Substitutions in a nanobody against a MerR family transcriptional regulator

Target, a MerR family transcriptional regulator from Enterobacterales (possibly a single domain): MAYYSIGDVAERCGINPVTLRAWQRRYGLLKPQRSEGGHRLFDEEDIQRIEEIKRWISNGVPVGKVKALLETTSQDTQDDWNRLQEEDDVNSSYG

Starting nanobody, numbered sequentially along the chain: EVQLVESGGGLVQAGGSLRLSCVASGIISYRNPLAWYRQPPGNERDWVATIVRSKTFYADSVKGRFTVSRDNAKNTLYLQMNSLEPEDTATYYCWDHWRRIWGQGTLVTVSS

Predicted starting complex, target first:
Amino acid sequence: MAYYSIGDVAERCGINPVTLRAWQRRYGLLKPQRSEGGHRLFDEEDIQRIEEIKRWISNGVPVGKVKALLETTSQDTQDDWNRLQEEDDVNSSYG
Amino acid sequence: EVQLVESGGGLVQAGGSLRLSCVASGIISYRNPLAWYRQPPGNERDWVATIVRSKTFYADSVKGRFTVSRDNAKNTLYLQMNSLEPEDTATYYCWDHWRRIWGQGTLVTVSS
Repeated sequence: MAYYSIGDVAERCGINPVTLRAWQRRYGLLKPQRSEGGHRLFDEEDIQRIEEIKRWISNGVPVGKVKALLETTSQDTQDDWNRLQEEDDVNSSYG
Repeated sequence: EVQLVESGGGLVQAGGSLRLSCVASGIISYRNPLAWYRQPPGNERDWVATIVRSKTFYADSVKGRFTVSRDNAKNTLYLQMNSLEPEDTATYYCWDHWRRIWGQGTLVTVSS
């Protein structure tokens, strides 16, 4: 399992480290692990989450609304899942 | 290729109601977040509402007045707008989050 520092993530995702810390601390959007020295460690799943947060914000969704949207889009509820699996045309053009 | 077509805009007096429709030309997964945005004249595009997995989310400025819904059998997204105010005047756009496509927009004008 590969981990990245906040500096590595900031460079890779094009986001200021101050913003990443605010996303975690103020808005609860991220839950990176901590090193023995207390530094944030991000994995690939965290990076994918950061990119999705960027997509919501770039479209104009207020950052304070993004947490609930992320939780809902990643939820795997049985009712929703059963309805989708038989009807979903897998058109996965995420552009 | 999926396309989104909005309709239902028009001129309405303050306090009135309108219902907007957005028809998709193809099947849209209900897991795919669908949204309404609006662009007031001379201003940036603002988020209005999102529906995904049967849950709805609203901008604070429209909460309690607007209702987003969808009819999966008709591939149609709706926005019911009640208690309209002049500040709601805008071109309203439908957005498909996964495909990153917009509709062409429908103009809503609310007169005082």

All structures and binding changes here were predicted by computer, not measured.

Design 1. The substitutions p.Arg31Met and p.Arg100Lys were made in the starting nanobody, the first baseline. In CDR1, Arg31 had formed a salt bridge with target Asp88, while Arg100 in CDR3 lay against the like-charged target Arg55. Predicted affinity decreased, and the pair was dropped. No reliable pose emerged. Methionine cannot form a salt bridge, but either substitution could have been responsible.

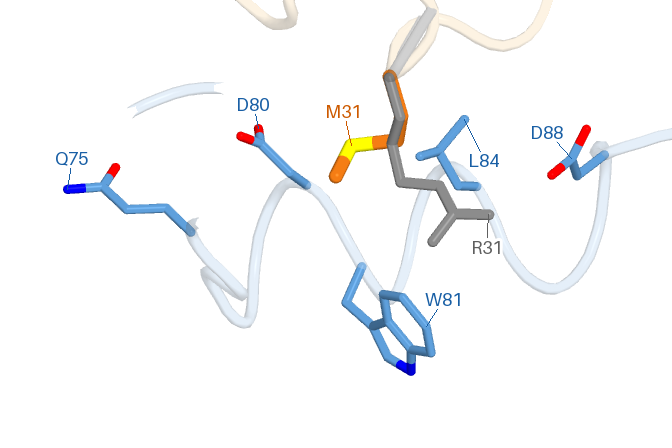
The p.Arg31Met variant laid onto the earlier pose near target Leu84 and Asp88, with the old side chain gray, the new one orange and target residues blue. Throughout, dashed lines are the polar contacts of just the one model drawn; the text counts only contacts that most of the models share.

Design 2. Here p.Tyr30Phe in CDR1 was combined with p.His97Leu and p.Arg99Tyr in CDR3. Tyr30 and Arg99 had only grazed target Asp79 and Ser93, respectively. His97 had hydrogen-bonded to target Glu52, bonded through its backbone to Arg55, and rested against Arg55 and Trp56. This design was expected to be a much weaker binder and was discarded. Its placement was uncertain, but His97 was the likeliest loss, since leucine has no polar side-chain atoms to offer a glutamate.

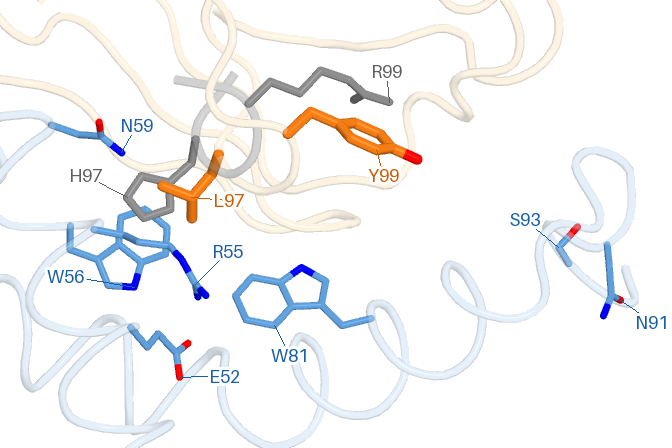
Substitutions p.His97Leu and p.Arg99Tyr, with target Glu52, Arg55, Trp56 and Ser93.

Design 3. A single CDR1 substitution, p.Pro33His, replaced a proline that sat against target Trp56. Predicted affinity fell sharply, no dependable pose was found, and proline stayed. Histidine may have been too bulky and polar for the site, or the loop may have needed proline's rigid backbone.

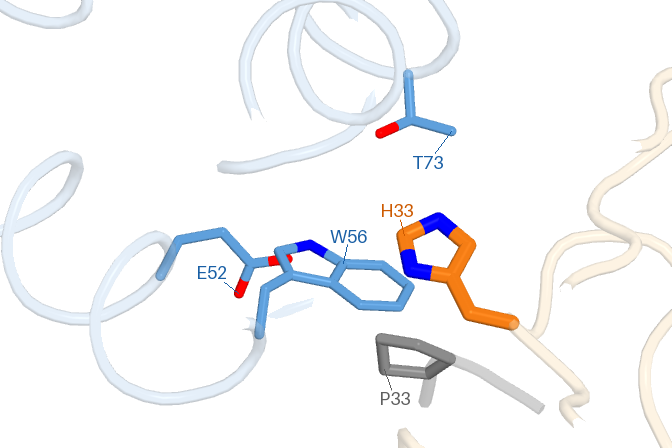
Substitution p.Pro33His beside target Glu52, Trp56 and Thr73.

Design 4. This design joined p.Arg31Leu with p.Phe57Tyr and p.Tyr58Gln in CDR2. Arg31 had paired with target Asp88, Phe57 had covered target Ala68, Leu69 and Thr72, and Tyr58 had brushed target Lys65. The result was expected to be a weaker binder, so the baseline stood. The model could not place it with confidence. A new hydroxyl at position 57 may have suited that largely nonpolar patch poorly, though its effect was not isolated.

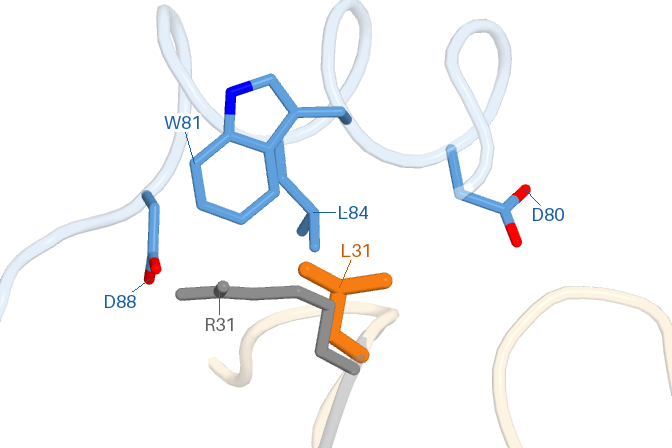
The p.Arg31Leu variant laid onto the earlier pose, near target Trp81, Leu84 and Asp88.

Design 5. In CDR2, p.Arg53Lys exchanged one long, positive side chain for another. The arginine had touched target Thr72 and hydrogen-bonded to the target backbone at Thr72 and Gln75. Predicted affinity increased, making this the new baseline. Lys53 kept only the Thr72 backbone bond, but the pose shifted and binder Trp98 came to rest on target Leu84. The gain may therefore have come from the overall fit more than from the lysine's own contact.

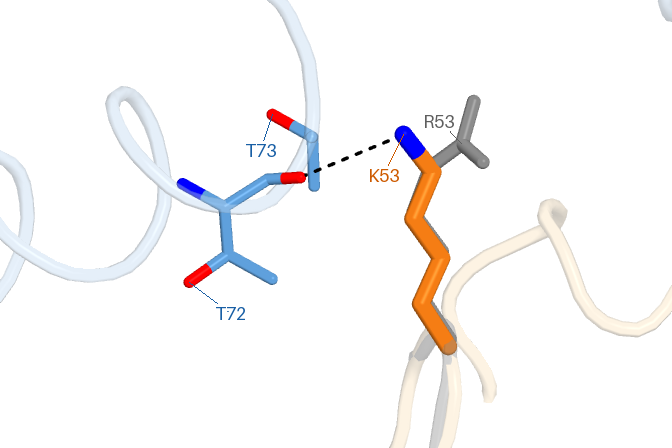
Substitution p.Arg53Lys near target Thr72 and Thr73, with the old binder laid onto the new pose.

Design 6. Next, p.Lys53Leu replaced the lysine that bonded to the backbone of target Thr72. A large decrease in predicted affinity followed, with no trustworthy pose, and lysine was retained. Leucine cannot donate that hydrogen bond, and its branched, nonpolar side chain may also have fitted badly among polar neighbors.

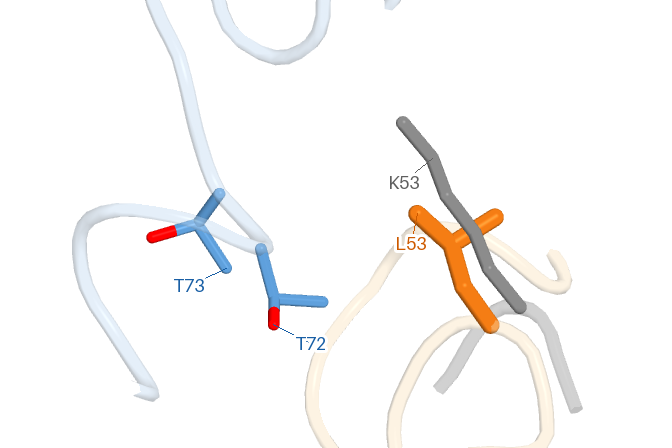
Substitution p.Lys53Leu next to target Thr72 and Thr73.

Design 7. The substitutions were p.Arg31Gly, p.His97Arg and p.Arg100Glu. In the baseline, Arg31 lay on target Leu84 and Arg100 was near target Arg55. His97 contacted target Arg55, Trp56 and Trp81, with a hydrogen bond to Asn59 and a backbone bond to Arg55. The combination was expected to bind far more weakly and was rejected. No convincing pose was obtained. Glutamate might have complemented target Arg55, but arginine at 97 introduced a long, positive side chain beside that same residue, which may have outweighed any benefit.

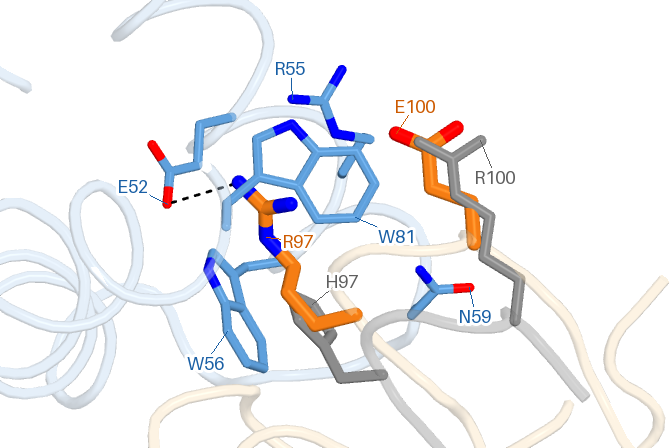
Substitutions p.His97Arg and p.Arg100Glu, with target Glu52, Arg55, Trp56 and Asn59.

Design 8. Two aromatic residues were reduced in size by p.Phe57Leu and p.Trp95Asn. Phe57 had rested on target Ala68 and Leu69, and Trp95 in CDR3 on target Asn59. This nanobody was expected to be a stronger binder and became the baseline. Leu57 also reached target Thr72, whereas Asn95 scarcely met Asn59. As the pose shifted, framework Tyr37 gained target Gly60 and Val61, and framework Arg45 bonded to the Asn59 backbone. Binder Thr50 lost Trp56, Lys53 lost its Thr72 bond, and Trp98 left Leu84. Removing tryptophan's bulk may have let the framework settle against the target loop, although neither substitution was tested alone.

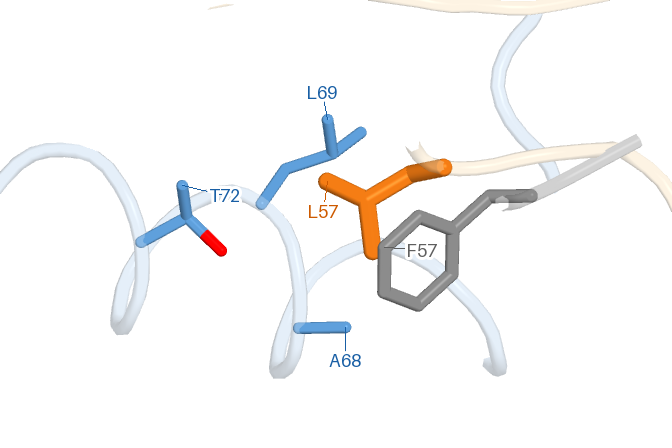
Substitution p.Phe57Leu against target Ala68, Leu69 and Thr72.

Design 9. In CDR2, p.Thr50Ile altered a residue touching target Leu69, while p.Arg100Tyr replaced the arginine lying against target Arg55. Predicted affinity dropped steeply, and neither was kept. Locally, both looked favorable: Ile50 added target Trp56, and Tyr100 hydrogen-bonded to Arg55 without charge repulsion. Framework Trp47 did lose target Leu69, perhaps through crowding by isoleucine, but the contacts did not explain so large a decrease.

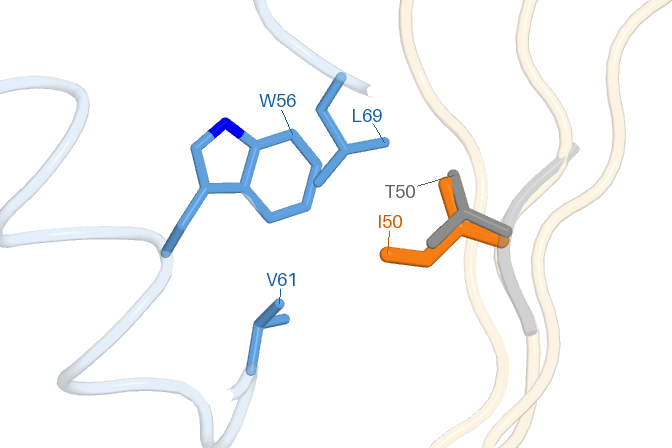
Substitution p.Thr50Ile among target Trp56, Val61 and Leu69.

Design 10. This design carried p.Arg31Asn, p.Leu57Thr and p.Arg100Lys. Arg31 had been salt-bridged to target Asp80, close to the like-charged Arg83. Leu57 had spanned target Ala68, Leu69 and Thr72, and Arg100 had lain against target Arg55. Predicted affinity decreased, leaving the baseline in place. Asn31 hydrogen-bonded to Asp80 and Lys100 behaved much like arginine, but Thr57 reached only Leu69. Poorer coverage of the helix by this smaller, more polar residue was a plausible cause.

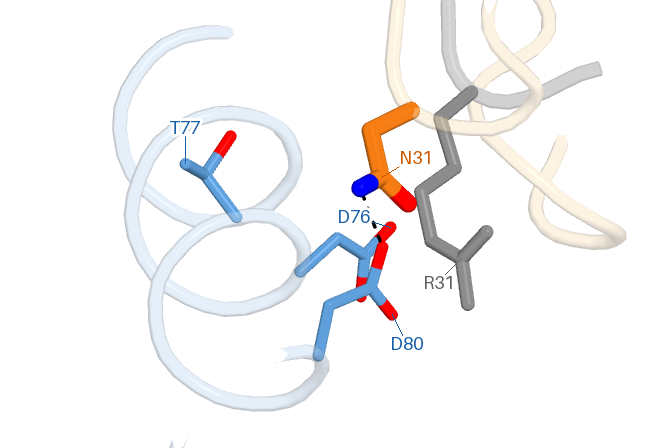
Substitution p.Arg31Asn near target Asp76, Thr77 and Asp80.

Design 11. Both p.Lys53Gly and p.Leu57Phe fell in CDR2, where Lys53 touched target Asp76 and Leu57 covered target Ala68, Leu69 and Thr72. Predicted affinity was essentially unchanged, and the baseline was kept. Gly53 had no lasting contact, while Phe57 covered the same patch as leucine. Either hydrophobic residue apparently served at 57. The tolerance of glycine suggested that leucine's trouble at 53 had involved more than a lost bond, although the pose had since moved.

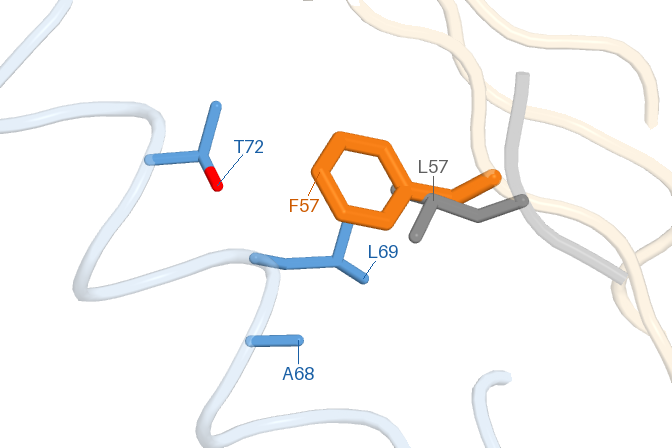
Substitution p.Leu57Phe over target Ala68, Leu69 and Thr72.

Design 12. Here p.Lys53Gly was accompanied by p.Ser54Gly in CDR2 and p.Trp98Lys in CDR3. Lys53 had touched target Asp76, and the other two residues had no consistent partner. The design was expected to bind about as well as the baseline and was not adopted. Gly53 skimmed Asp76, Gly54 remained free, and Lys98 reached target Thr77 and Asp80. These peripheral positions seemed to contribute little, unless their effects canceled.

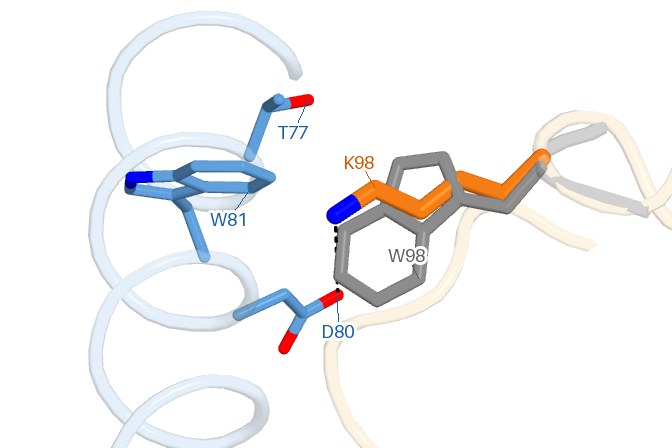
Substitution p.Trp98Lys near target Thr77, Asp80 and Trp81, with the old binder laid onto the new pose.

Design 13. The set p.Pro33Ala, p.Thr50Asn and p.Leu57Arg changed residues facing the target's helices. Pro33 had contacted target Trp56 and Thr73, Thr50 had met Leu69, and Leu57 had lain across Ala68, Leu69 and Thr72. A much weaker binder was predicted, with no credible pose, and the set was abandoned. Polar and charged groups probably suited the surface around Leu69 poorly, and losing proline may have added to the cost.

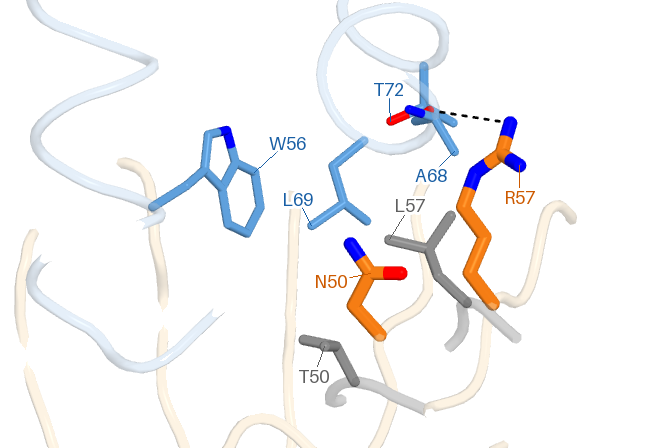
Substitutions p.Leu57Arg and p.Thr50Asn, with target Trp56, Ala68, Leu69 and Thr72.

Design 14. On its own, p.His97Val replaced the histidine that hydrogen-bonded to target Glu52 and Arg55 and rested against Arg55 and Trp56. Predicted affinity decreased greatly, so histidine remained. Although no pose could be trusted, this substitution isolated the position. Valine, like leucine and arginine before it, lacks the compact ring that can both donate and accept hydrogen bonds, which was probably what the site needed.

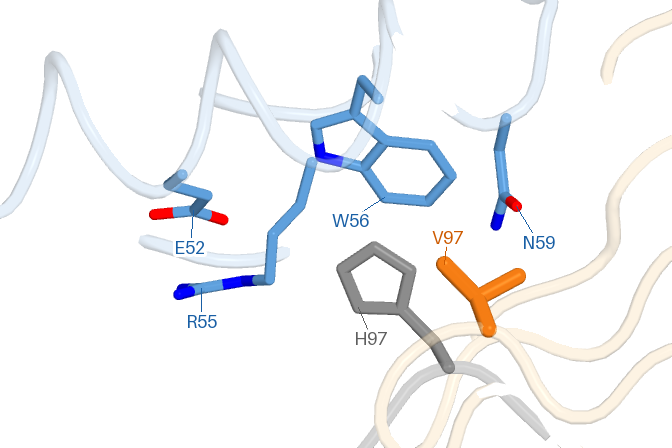
Substitution p.His97Val beside target Glu52, Arg55 and Trp56.

Design 15. This design combined p.Arg31Asn, p.Lys53Arg and p.Trp98Thr. Arg31 had paired with target Asp80 near the like-charged Arg83, Lys53 had touched target Asp76, and Trp98 had no regular contact. An increase in predicted affinity made it the baseline. Arg53, the starting residue, again bonded to the target backbone at Thr72, while Asn31 and Thr98 held no stable contacts. That bond, or relief of repulsion from Arg83, may have helped, but the effects could not be separated. The Arg31 salt bridge was evidently dispensable here.

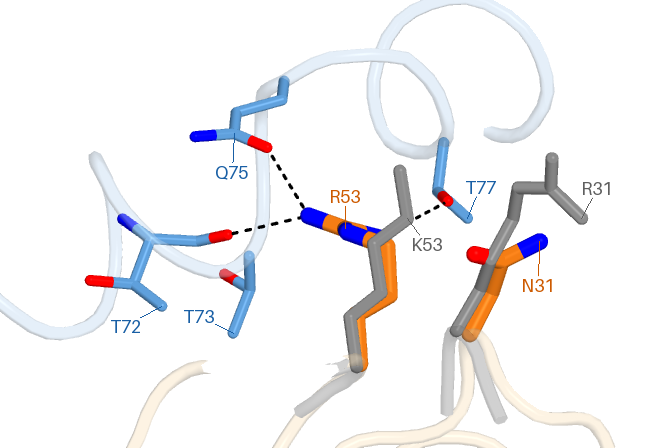
Substitutions p.Lys53Arg and p.Arg31Asn near target Thr72, Gln75 and Thr77, with the old binder laid onto the new pose.

Design 16. With p.Val52Leu and p.Thr98Ile, a CDR2 valine touching target Thr72 was enlarged and a threonine with no steady partner became nonpolar. The nanobody was expected to be a weaker binder, and the baseline held. Leu52 additionally reached target Thr73 and Asp76, while Ile98 stayed unengaged. The pose shifted, breaking the Arg53 backbone bond and moving binder Leu57 off target Thr72 and onto Leu69. The larger leucine may have displaced its neighbors.

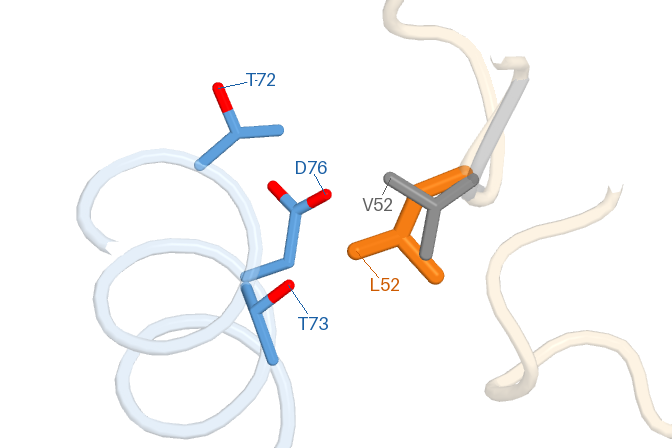
Substitution p.Val52Leu near target Thr72, Thr73 and Asp76, with the old binder laid onto the new pose.

The best overall was design 15, which carried p.Arg31Asn, p.Phe57Leu, p.Trp95Asn and p.Trp98Thr relative to the start. It had a confidently modelled interface and was expected to be a much stronger binder than the starting nanobody.

Its sequence: EVQLVESGGGLVQAGGSLRLSCVASGIISYNNPLAWYRQPPGNERDWVATIVRSKTLYADSVKGRFTVSRDNAKNTLYLQMNSLEPEDTATYYCNDHTRRIWGQGTLVTVSS

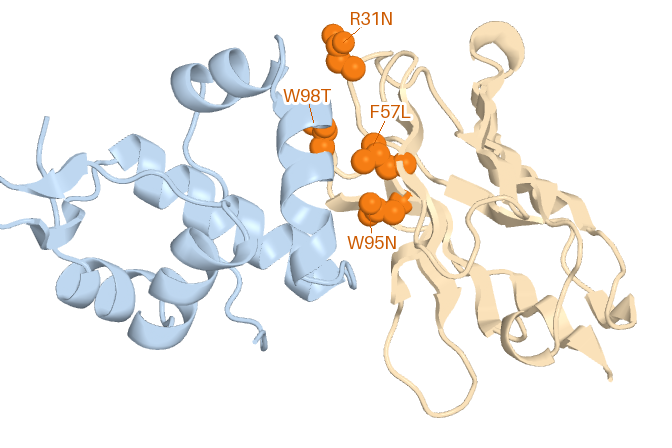
The final complex, with the target pale blue, the binder pale orange and side chains that differ from the start as orange spheres.

Against this target, the predictions favored histidine at binder position 97, facing target Glu52, Arg55 and Trp56, and proline at 33. Along the helix bearing target Ala68, Leu69 and Thr72, they favored leucine or phenylalanine at 57 and the compact Thr50 and Val52. Arginine or lysine at 53 could bond to the target backbone, and glycine was tolerated. The framework carried much of the remaining interface: Tyr37, Arg45, Trp47 and Trp102 met target Asn59 through Pro62, and Asp60 paired with target Lys65. The smaller Asn95 accompanied that closer fit, while positions 31 and 98 needed no steady contact.

The predictions argued against replacing His97 or Pro33, and against leucine at 53. With less certainty, because those substitutions came in groups, they disfavored polar or charged residues at 57 and extra bulk at 50 or 52. Every design that replaced Arg100 also had lower predicted affinity, despite that residue's closeness to target Arg55, though it was never changed alone.